Student: What are the target and the starting antibody?

The target, a DUF2251 domain-containing protein from Pseudomonadota: MNEIFESAVRSAGDLAGVFEYDGETGYFYLYEVDADSGDKIADVIWIFSGQPDFSQSDVSVRWDSSQRTVGLLIGTVLWAAFDPGSKQKFGGDYRSDGAPNIPNEVICQFTHRQ

The starting Fv, numbered sequentially along each chain: VH: QVQLQQSGAELMNPGASVKISCKSTGYSNEFYNIEWVKQRPGHGLEWMGEIKLLNFKTNHNEKFKGKAIFTADASSNTAYMELSSLTSEDSAVYYCARDQLPPSIKAAYWGQGTLVTVSA VL: DVLMTQTPLSLPVSLGDQASISCRSSQTLLDSNGNNFLEWYLQKPGQSPKLLIYKASNRASGVPDRVSGSGSGTDFTLKISRVEAEDLGVYYCFQRLKVPKTFGGGTKLEIK

Structure prediction before any mutation:
């Protein structure tokens, strides 16, 4: 069994970033905790399909220090992010020999003060 | 594979209470709700309400407020519905269902149903 | 509450016929993102409902191409292009945009 699951609920408790790999496809999605109806998955980023070259321990999901942006890190690299306030999303398309397509300003939000 | 496994059939006296379980197996996150659905014999489906597995908050169809109580145990991935003050109108099959369709899976998850029969 | 009205209540067919089932809602099921929160289920005797269509037109896993959904807003249609024995049962539409979530009254697809 090679499923991978990581998540982070922000401090307000209203939103979560969730990474799921079901053995075939990995997705990073934004989950609306307080939604009563409709779609609780507010947005989705496709990360990869097939077998990963990383394991559960390589994956982390976290909110930046201001609790505005949630990111998916594989190893130490930010591969995907959501900014719920601006409804922007970044990254995806993970490749072991590639680099994420994420603006430096977004990356800096995650490296600015832990 | 995700499965929802419900507790077995119940034969109950009027005025009693019954607690039905719904165990989620094969998938280990808590980012979904368990919905409860009633179906009386020869009748359609009726949404009763739901519980969020993440924080145990509930949402009821007002018709069932006071009749049904939803709880959950995160450590066992099990949701519960308790029906109180049973009458013959509570005789039905009760289903649990997962409200979320995960992005990678295009299938709904429903329990097998629990028949509750309240003697006349 | 959103009222879901299905027609017909009973739909007798011969195998191989086309079948068409209507579902109308008293309020729009289209959200601000352009998604219609309308689902179609099939329930066979003694079984749990099985999802056929989600978001009005998307087939669930394992659902054959002969089953399709269409419509938007308040008017939705389920079509079966060539009815087979495994298509027989009661069809329900279901909205999950507004609380309380509500089912249609059902349409029984049965052999003439």
């Amino acid at each position: 069994m090679n499923e991978i699951f990581e998540s982070a609920v922000r401090s307000a408790g209203d939103l979560a970033g969730v990474f799921e790999y079901d053995g075939e496809t990995g997705y990073f999605y934004l989950y609306e905790v307080d939604a009563d109806s409709g779609d609780k998955i507010a947005d989705v980023i496709w990360i990869f399909s097939g077998q990963p070259d990383f394991s559960q321990s390589d994956v982390s999901v976290r909110w930046d220090s201001s609790q505005r942006t949630v990111g998916l890190l594989i190893g130490t690299v930010l591969w995907a992010a959501f900014d719920p306030g601006s409804k922007q999303k970044f990254g995806g398309d993970y490749r072991s020999d590639g680099a994420p397509n994420i603006p430096n300003e977004v990356i800096c939000q995650f490296t600015h003060r832990q | 594979q995700v499965q929802l496994q419900q507790s077995g059939a119940e034969l109950m006296n009027p005025g009693a209470s019954v607690k039905i379980s719904c165990k989620s197996t094969g998938y280990s996150n808590e980012f979904y709700n368990i919905e409860w659905v009633k179906q009386r014999p020869g009748h359609g489906l009726e949404w009763m309400g739901e519980i969020k597995l993440l924080n145990f908050k509930t949402n009821h169809n007002e018709k069932f407020k006071g009749k049904a109580i939803f709880t959950a145990d995160a450590s066992s991935n099990t949701a519960y519905m308790e029906l109180s003050s049973l009458t013959s109108e509570d005789s039905a099959v009760y289903y649990c269902a997962r409200d979320q369709l995960p992005p990678s899976i295009k299938a709904a998850y429903w329990g097998q149903g629990t028949l509750v029969t309240v003697s006349a | 509450d959103v009222l879901m009205t299905q027609t017909p209540l009973s739909l007798p067919v011969s195998l191989g016929d086309q079948a068409s089932i209507s579902c109308r809602s008293s309020q729009t099921l289209l959200d601000s993102n352009g998604n219609n929160f309308l689902e179609w289920y099939l329930q066979k005797p003694g079984q749990s409902p099985k999802l056929l269509i989600y978001k009005a037109s998307n087939r669930a896993s394992g659902v054959p191409d002969r089953v399709s959904g269409s419509g938007s807003g308040t008017d939705f249609t389920l079509k079966i292009s060539r009815v087979e024995a495994e298509d027989l049962g009661v069809y329900y539409c279901f909205q999950r945009l507004k609380v309380p979530k509500t089912f249609g009254g059902g349409t029984k697809l049965e052999i003439k």

Where do they meet?

Tutor: The site spans target strands carrying F5, V18, E20, Y29 and Y31, and an acidic loop from V33 to I41. Every structure and binding verdict here comes from computation, not experiment.

Student: How does the mutant with heavy-chain G26P, Y27M and S104N fare?

Tutor: It scores below the starting design. Heavy-chain Y27 in CDR-H1 hydrogen-bonds to target E20, and S104 in CDR-H3 to target D22. Both bonds disappear, while P26 makes no lasting contact. Those losses may explain it, though no edit is isolated.

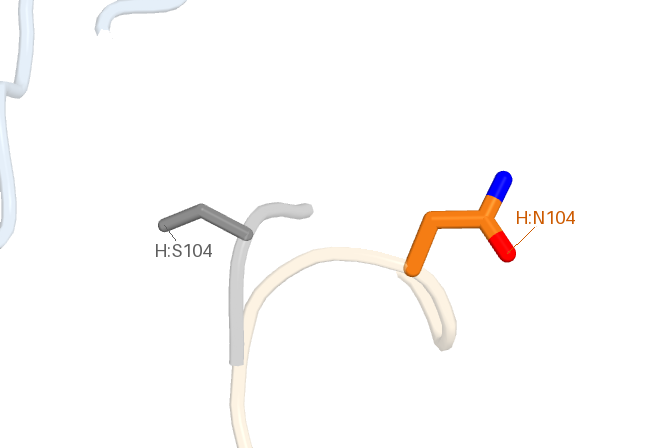
Heavy-chain S104N, with no target residue near enough to draw; close-ups show old side chains gray, new ones orange and target residues blue. Here and below, any dashes link polar atoms that lie close in one sampled model; the text counts only contacts that most of the models share.

Student: What about heavy-chain F31W and Q100R with light-chain V99T?

Tutor: Predicted affinity falls sharply. The complex cannot be modelled reliably, so the new contacts are unknown. Heavy-chain F31 normally nestles among target F5, S7, V9, A16, V18 and Y31. Tryptophan may be too bulky there, but the other edits could also be responsible.

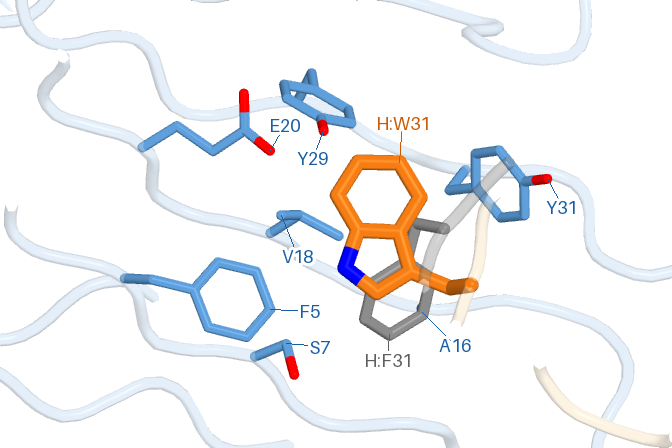
Heavy-chain F31W laid onto the earlier pose, near target F5, V18 and Y31.

Student: And heavy-chain P103A with light-chain R96N and K101R?

Tutor: The calculation favors this mutant, making it the best design so far. Unlike proline, heavy-chain A103 has a backbone NH, which may explain its new backbone hydrogen bond to target Y29. In CDR-L3, N96 keeps the backbone bond to target G38. Light-chain R101 bonds to target D36's backbone and no longer sits close to target K40, a like charge, as the lysine does. Any of these could help.

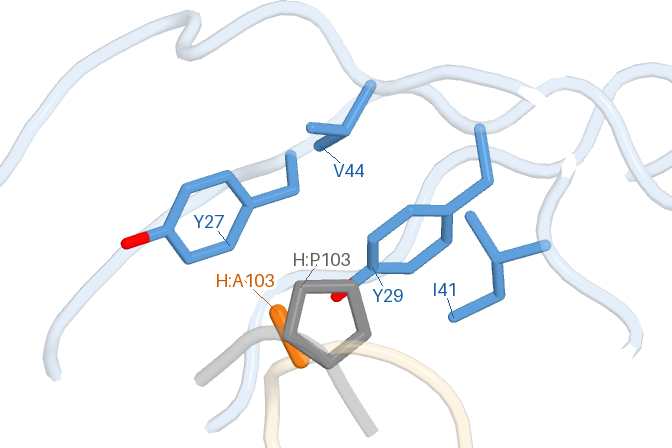
Heavy-chain P103A beside target Y27, Y29, I41 and V44.

Student: What does heavy-chain P102Y do to that design?

Tutor: Predicted affinity holds about level, so proline stays. This CDR-H3 position trades packing against target Y29 and I41 for packing against E20 and D22, apparently an even exchange.

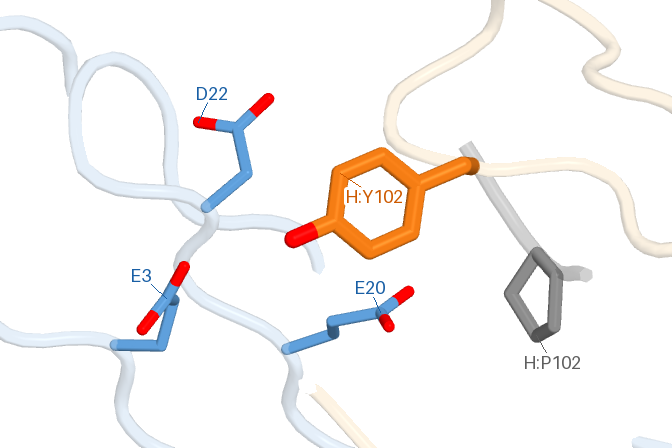
Heavy-chain P102Y near target E3, E20 and D22.

Student: How about heavy-chain Y27V, F31E and S104A?

Tutor: That scores below the best design so far. Valine and alanine lack the hydroxyls that hydrogen-bond to target E20. Heavy-chain E31 retains only target F5 from the phenylalanine's partners, and a charge probably suits that largely nonpolar patch poorly.

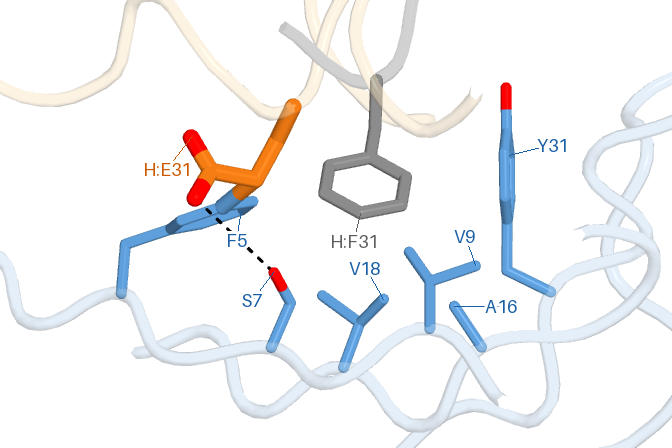
Heavy-chain F31E with target F5, V9, V18 and Y31.

Student: And heavy-chain F31L alone?

Tutor: It is disfavored by the calculation. Leucine still touches target F5, V18 and Y31, and adds a backbone bond to Y31, but misses S7, V9 and A16. This single edit suggests that the patch needs the ring's shape as well as its hydrophobicity.

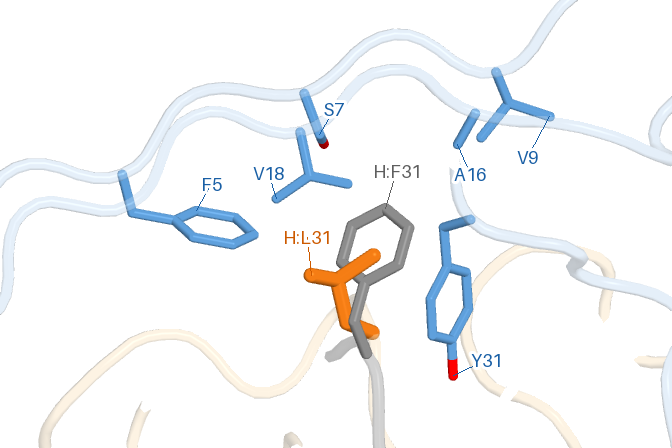
Heavy-chain F31L among target F5, S7, A16, V18 and Y31.

Student: What happens with light-chain D31S, N33R and V99I?

Tutor: Predicted affinity rises, and this becomes the best design so far. In CDR-L1, neither old residue holds the target. Now S31 hydrogen-bonds to target D39, while R33 forms salt bridges with target E32 and D39 and rests against A42. In CDR-L3, I99 only grazes target D36. Removing an acid and adding a base plausibly suits this acidic surface, though their shares cannot be separated.

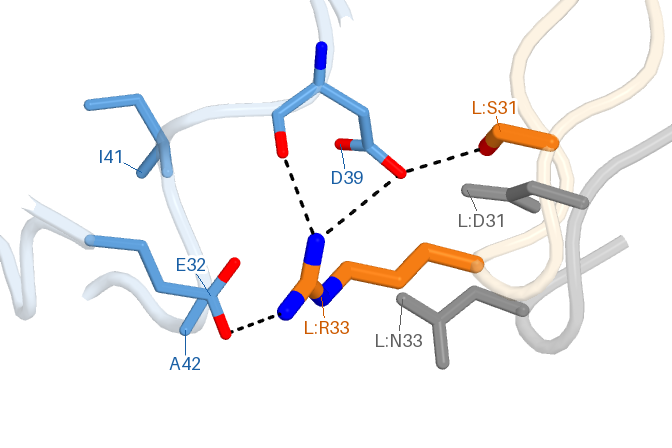
Light-chain N33R and D31S with target E32, D39 and A42.

Student: What of heavy-chain N29Q with light-chain N96F and L97V?

Tutor: It scores about level and is not kept. Heavy-chain Q29 adds a hydrogen bond to target E20, while light-chain F96 replaces the backbone bond to target G38 with packing. Light-chain V97 remains peripheral. Gain and loss may cancel.

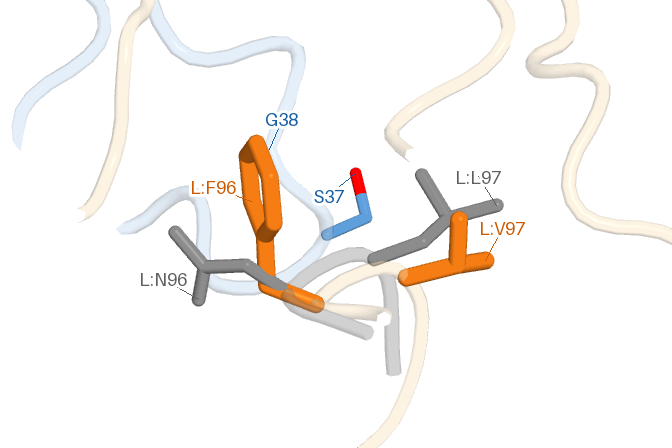
Light-chain N96F and L97V beside target S37 and G38.

Student: And heavy-chain E50D, K52S and L54V?

Tutor: The calculation disfavors them. All shorten CDR-H2 side chains. Heavy-chain S52 loses lysine's hydrogen bond to the backbone of target A35, V54 keeps target V33 but loses V9, and D50 has no stable partner. This loop seems to need its reach.

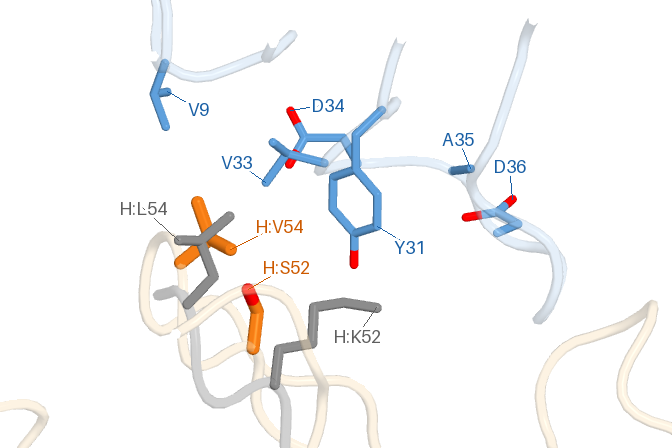
Heavy-chain L54V and K52S near target V9, V33 and A35.

Student: What about heavy-chain I105T?

Tutor: Predicted affinity is essentially unchanged, and isoleucine stays. It only brushes target D22 from CDR-H3, and threonine makes no persistent contact, so little changes directly.

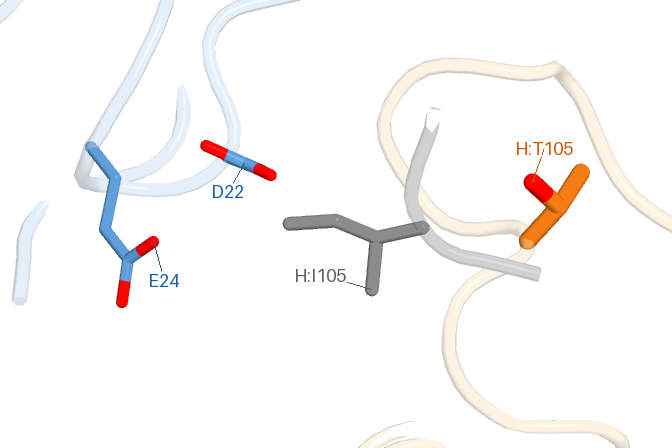
Heavy-chain I105T near target D22 and E24.

Student: How do heavy-chain S104R and I105V do with light-chain R33K?

Tutor: They score about even with the best design so far and are not adopted. Heavy-chain R104 gains a salt bridge to target D22, while V105 stays clear of the target. Light-chain K33 preserves the bridges to target E32 and D39 but loses A42. Either base seems workable there, and an added salt bridge need not improve a design.

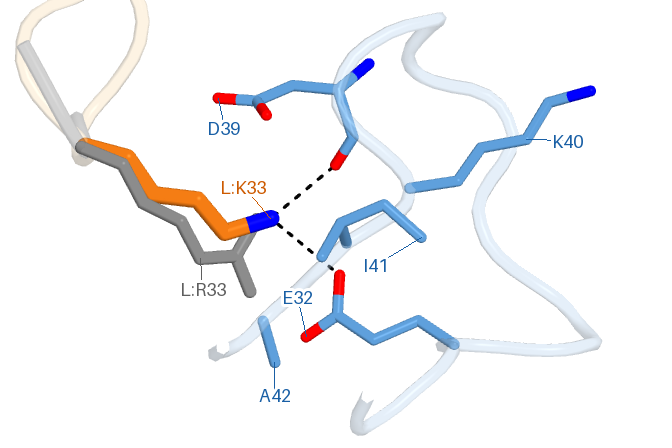
Light-chain R33K with target E32, D39 and A42.

Student: And heavy-chain A107L?

Tutor: This mutant scores above the best design so far and takes its place. Neither side chain steadily touches the target, so direct contacts do not explain it. Elsewhere, heavy-chain N29 gains a hydrogen bond to target E20, E30 meets target F5, and K52 bridges to target D36, while some CDR-H2 contacts vanish. Leucine may act indirectly by reshaping CDR-H3.

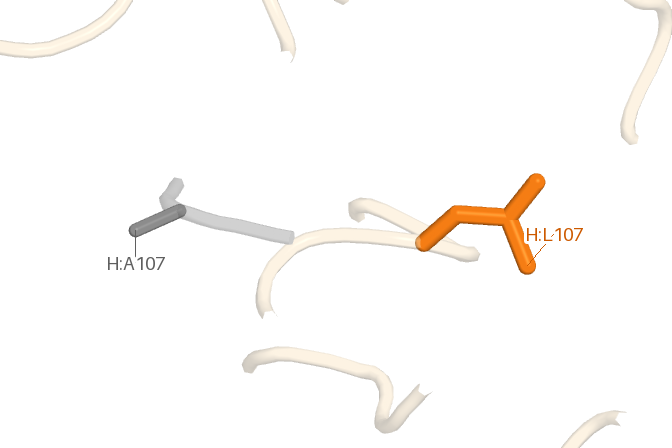
Heavy-chain A107L, with no target residue near enough to draw.

Student: What does heavy-chain I105T do on this background?

Tutor: Predicted affinity falls. Threonine now touches target G38, but heavy-chain N29 loses target E20, E30 loses target F5, and L101 loses target I41. An edit that is neutral in one design can evidently cost in another, perhaps by shifting the pose.

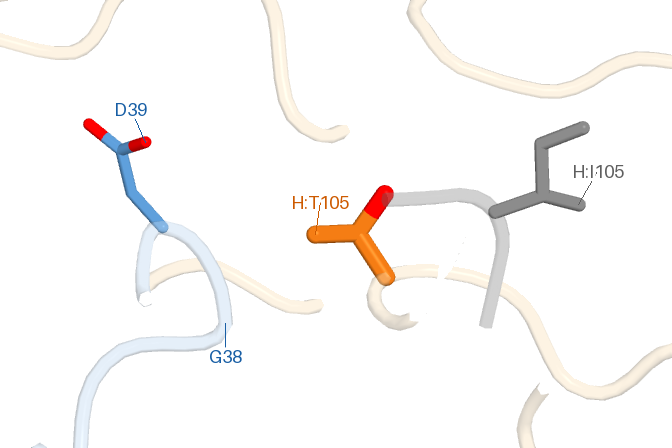
Heavy-chain I105T beside target G38 and D39.

Student: What about heavy-chain L101S?

Tutor: It is disfavored by the calculation. This CDR-H3 leucine lies against target Y29, Y31 and I41. Serine gives that up and hydrogen-bonds to target E20, while heavy-chain Y27 and N29 lose their bonds to that acid. A small polar group seems a poor substitute on this hydrophobic surface.

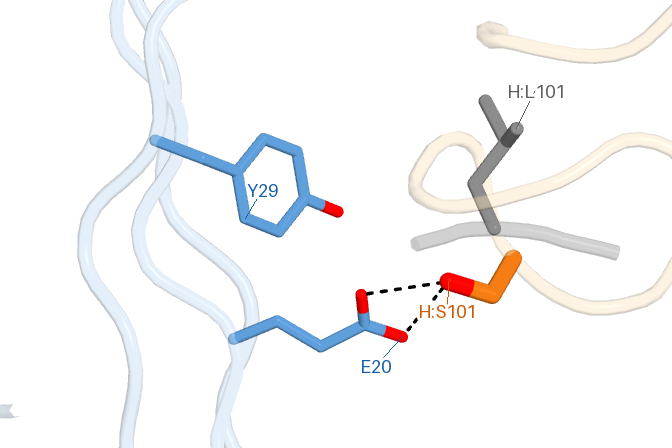
Heavy-chain L101S near target E20 and Y29.

Student: And heavy-chain I105T with light-chain S32D and A60Y?

Tutor: That scores far below the best design so far. Heavy-chain T105 contacts target G38 and K40, but CDR-H1 loses contacts with target E20 and F5. Neither light-chain replacement engages the target. Light-chain S32 skims target D39, so an aspartate there may be repelled, though the contacts do not explain so large a drop.

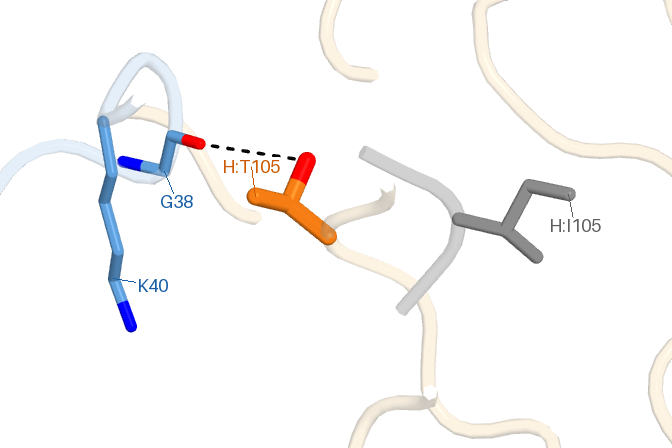
Heavy-chain I105T with target G38 and K40.

Student: How about heavy-chain D99N and L101S with light-chain S32D?

Tutor: Predicted affinity falls. Neutral N99 in CDR-H3 loses the salt bridge to target K40, heavy-chain S101 again gives up leucine's packing, and light-chain D32 finds no partner. Since L101S is disfavored alone, the cost of the other edits is uncertain.

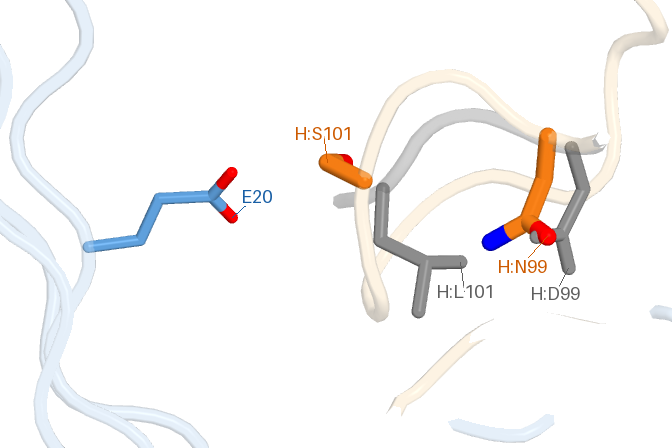
Heavy-chain L101S and D99N near target E20.

Student: And heavy-chain L101S and I105T with light-chain L97F?

Tutor: The calculation disfavors this mutant. Light-chain F97 settles against target S37, heavy-chain T105 bonds to target G38's backbone, and heavy-chain S101 bonds to target E20. These gains apparently cannot offset losing leucine's packing and CDR-H1's contacts with target E20.

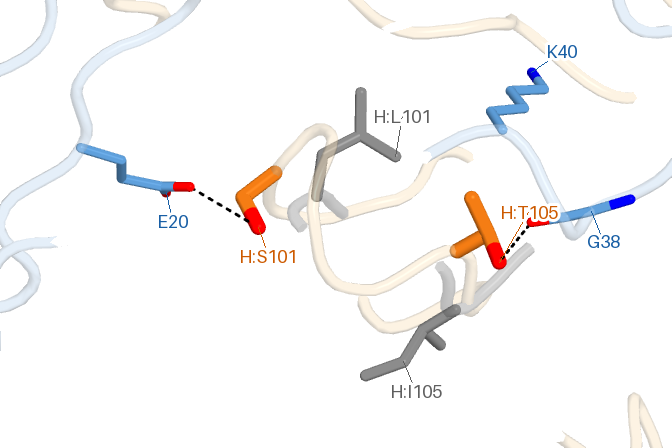
Heavy-chain L101S and I105T with target E20, G38 and K40.

Student: Which design is best overall?

Tutor: The one combining heavy-chain P103A and A107L with light-chain D31S, N33R, R96N, V99I and K101R. It scores far above the start, with a confidently modelled interface.

Its sequence: VH: QVQLQQSGAELMNPGASVKISCKSTGYSNEFYNIEWVKQRPGHGLEWMGEIKLLNFKTNHNEKFKGKAIFTADASSNTAYMELSSLTSEDSAVYYCARDQLPASIKLAYWGQGTLVTVSA VL: DVLMTQTPLSLPVSLGDQASISCRSSQTLLSSRGNNFLEWYLQKPGQSPKLLIYKASNRASGVPDRVSGSGSGTDFTLKISRVEAEDLGVYYCFQNLKIPRTFGGGTKLEIK

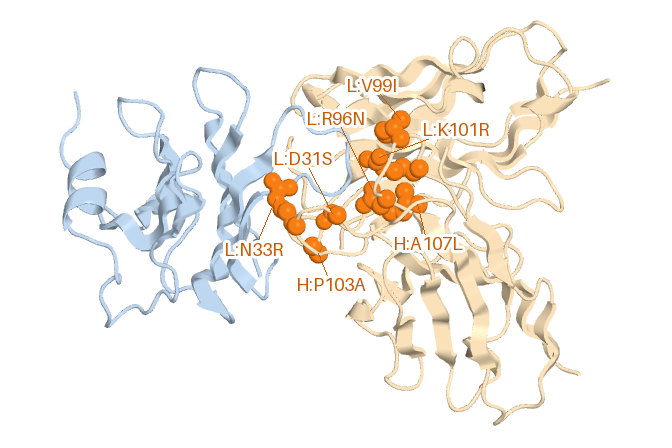
The whole final complex, target pale blue and binder pale orange, with side chains that differ from the start as orange spheres.

Student: So what does this target want from a binder?

Tutor: The predictions favor hydrophobic packing on the strands: phenylalanine at heavy-chain 31 against target F5, V18 and Y31, and leucine at heavy-chain 101 against target Y29, Y31 and I41. Leucine at heavy-chain 107 appears to help indirectly.

They also favor partners for the target's charges, though this evidence comes from combined edits. Heavy-chain Y27 and N29 donate hydrogen bonds to target E20, heavy-chain K52 and light-chain R101 engage target D36, and heavy-chain D99 pairs with target K40. Light-chain S31 and a base at light-chain 33 meet target D39, with the base also reaching E32.

The calculation argues against shrinking the hydrophobic anchors or putting threonine at heavy-chain 105 alongside L107. Less certainly, avoid enlarging or charging heavy-chain 31, shortening the CDR-H2 side chains, and placing acids near target D39.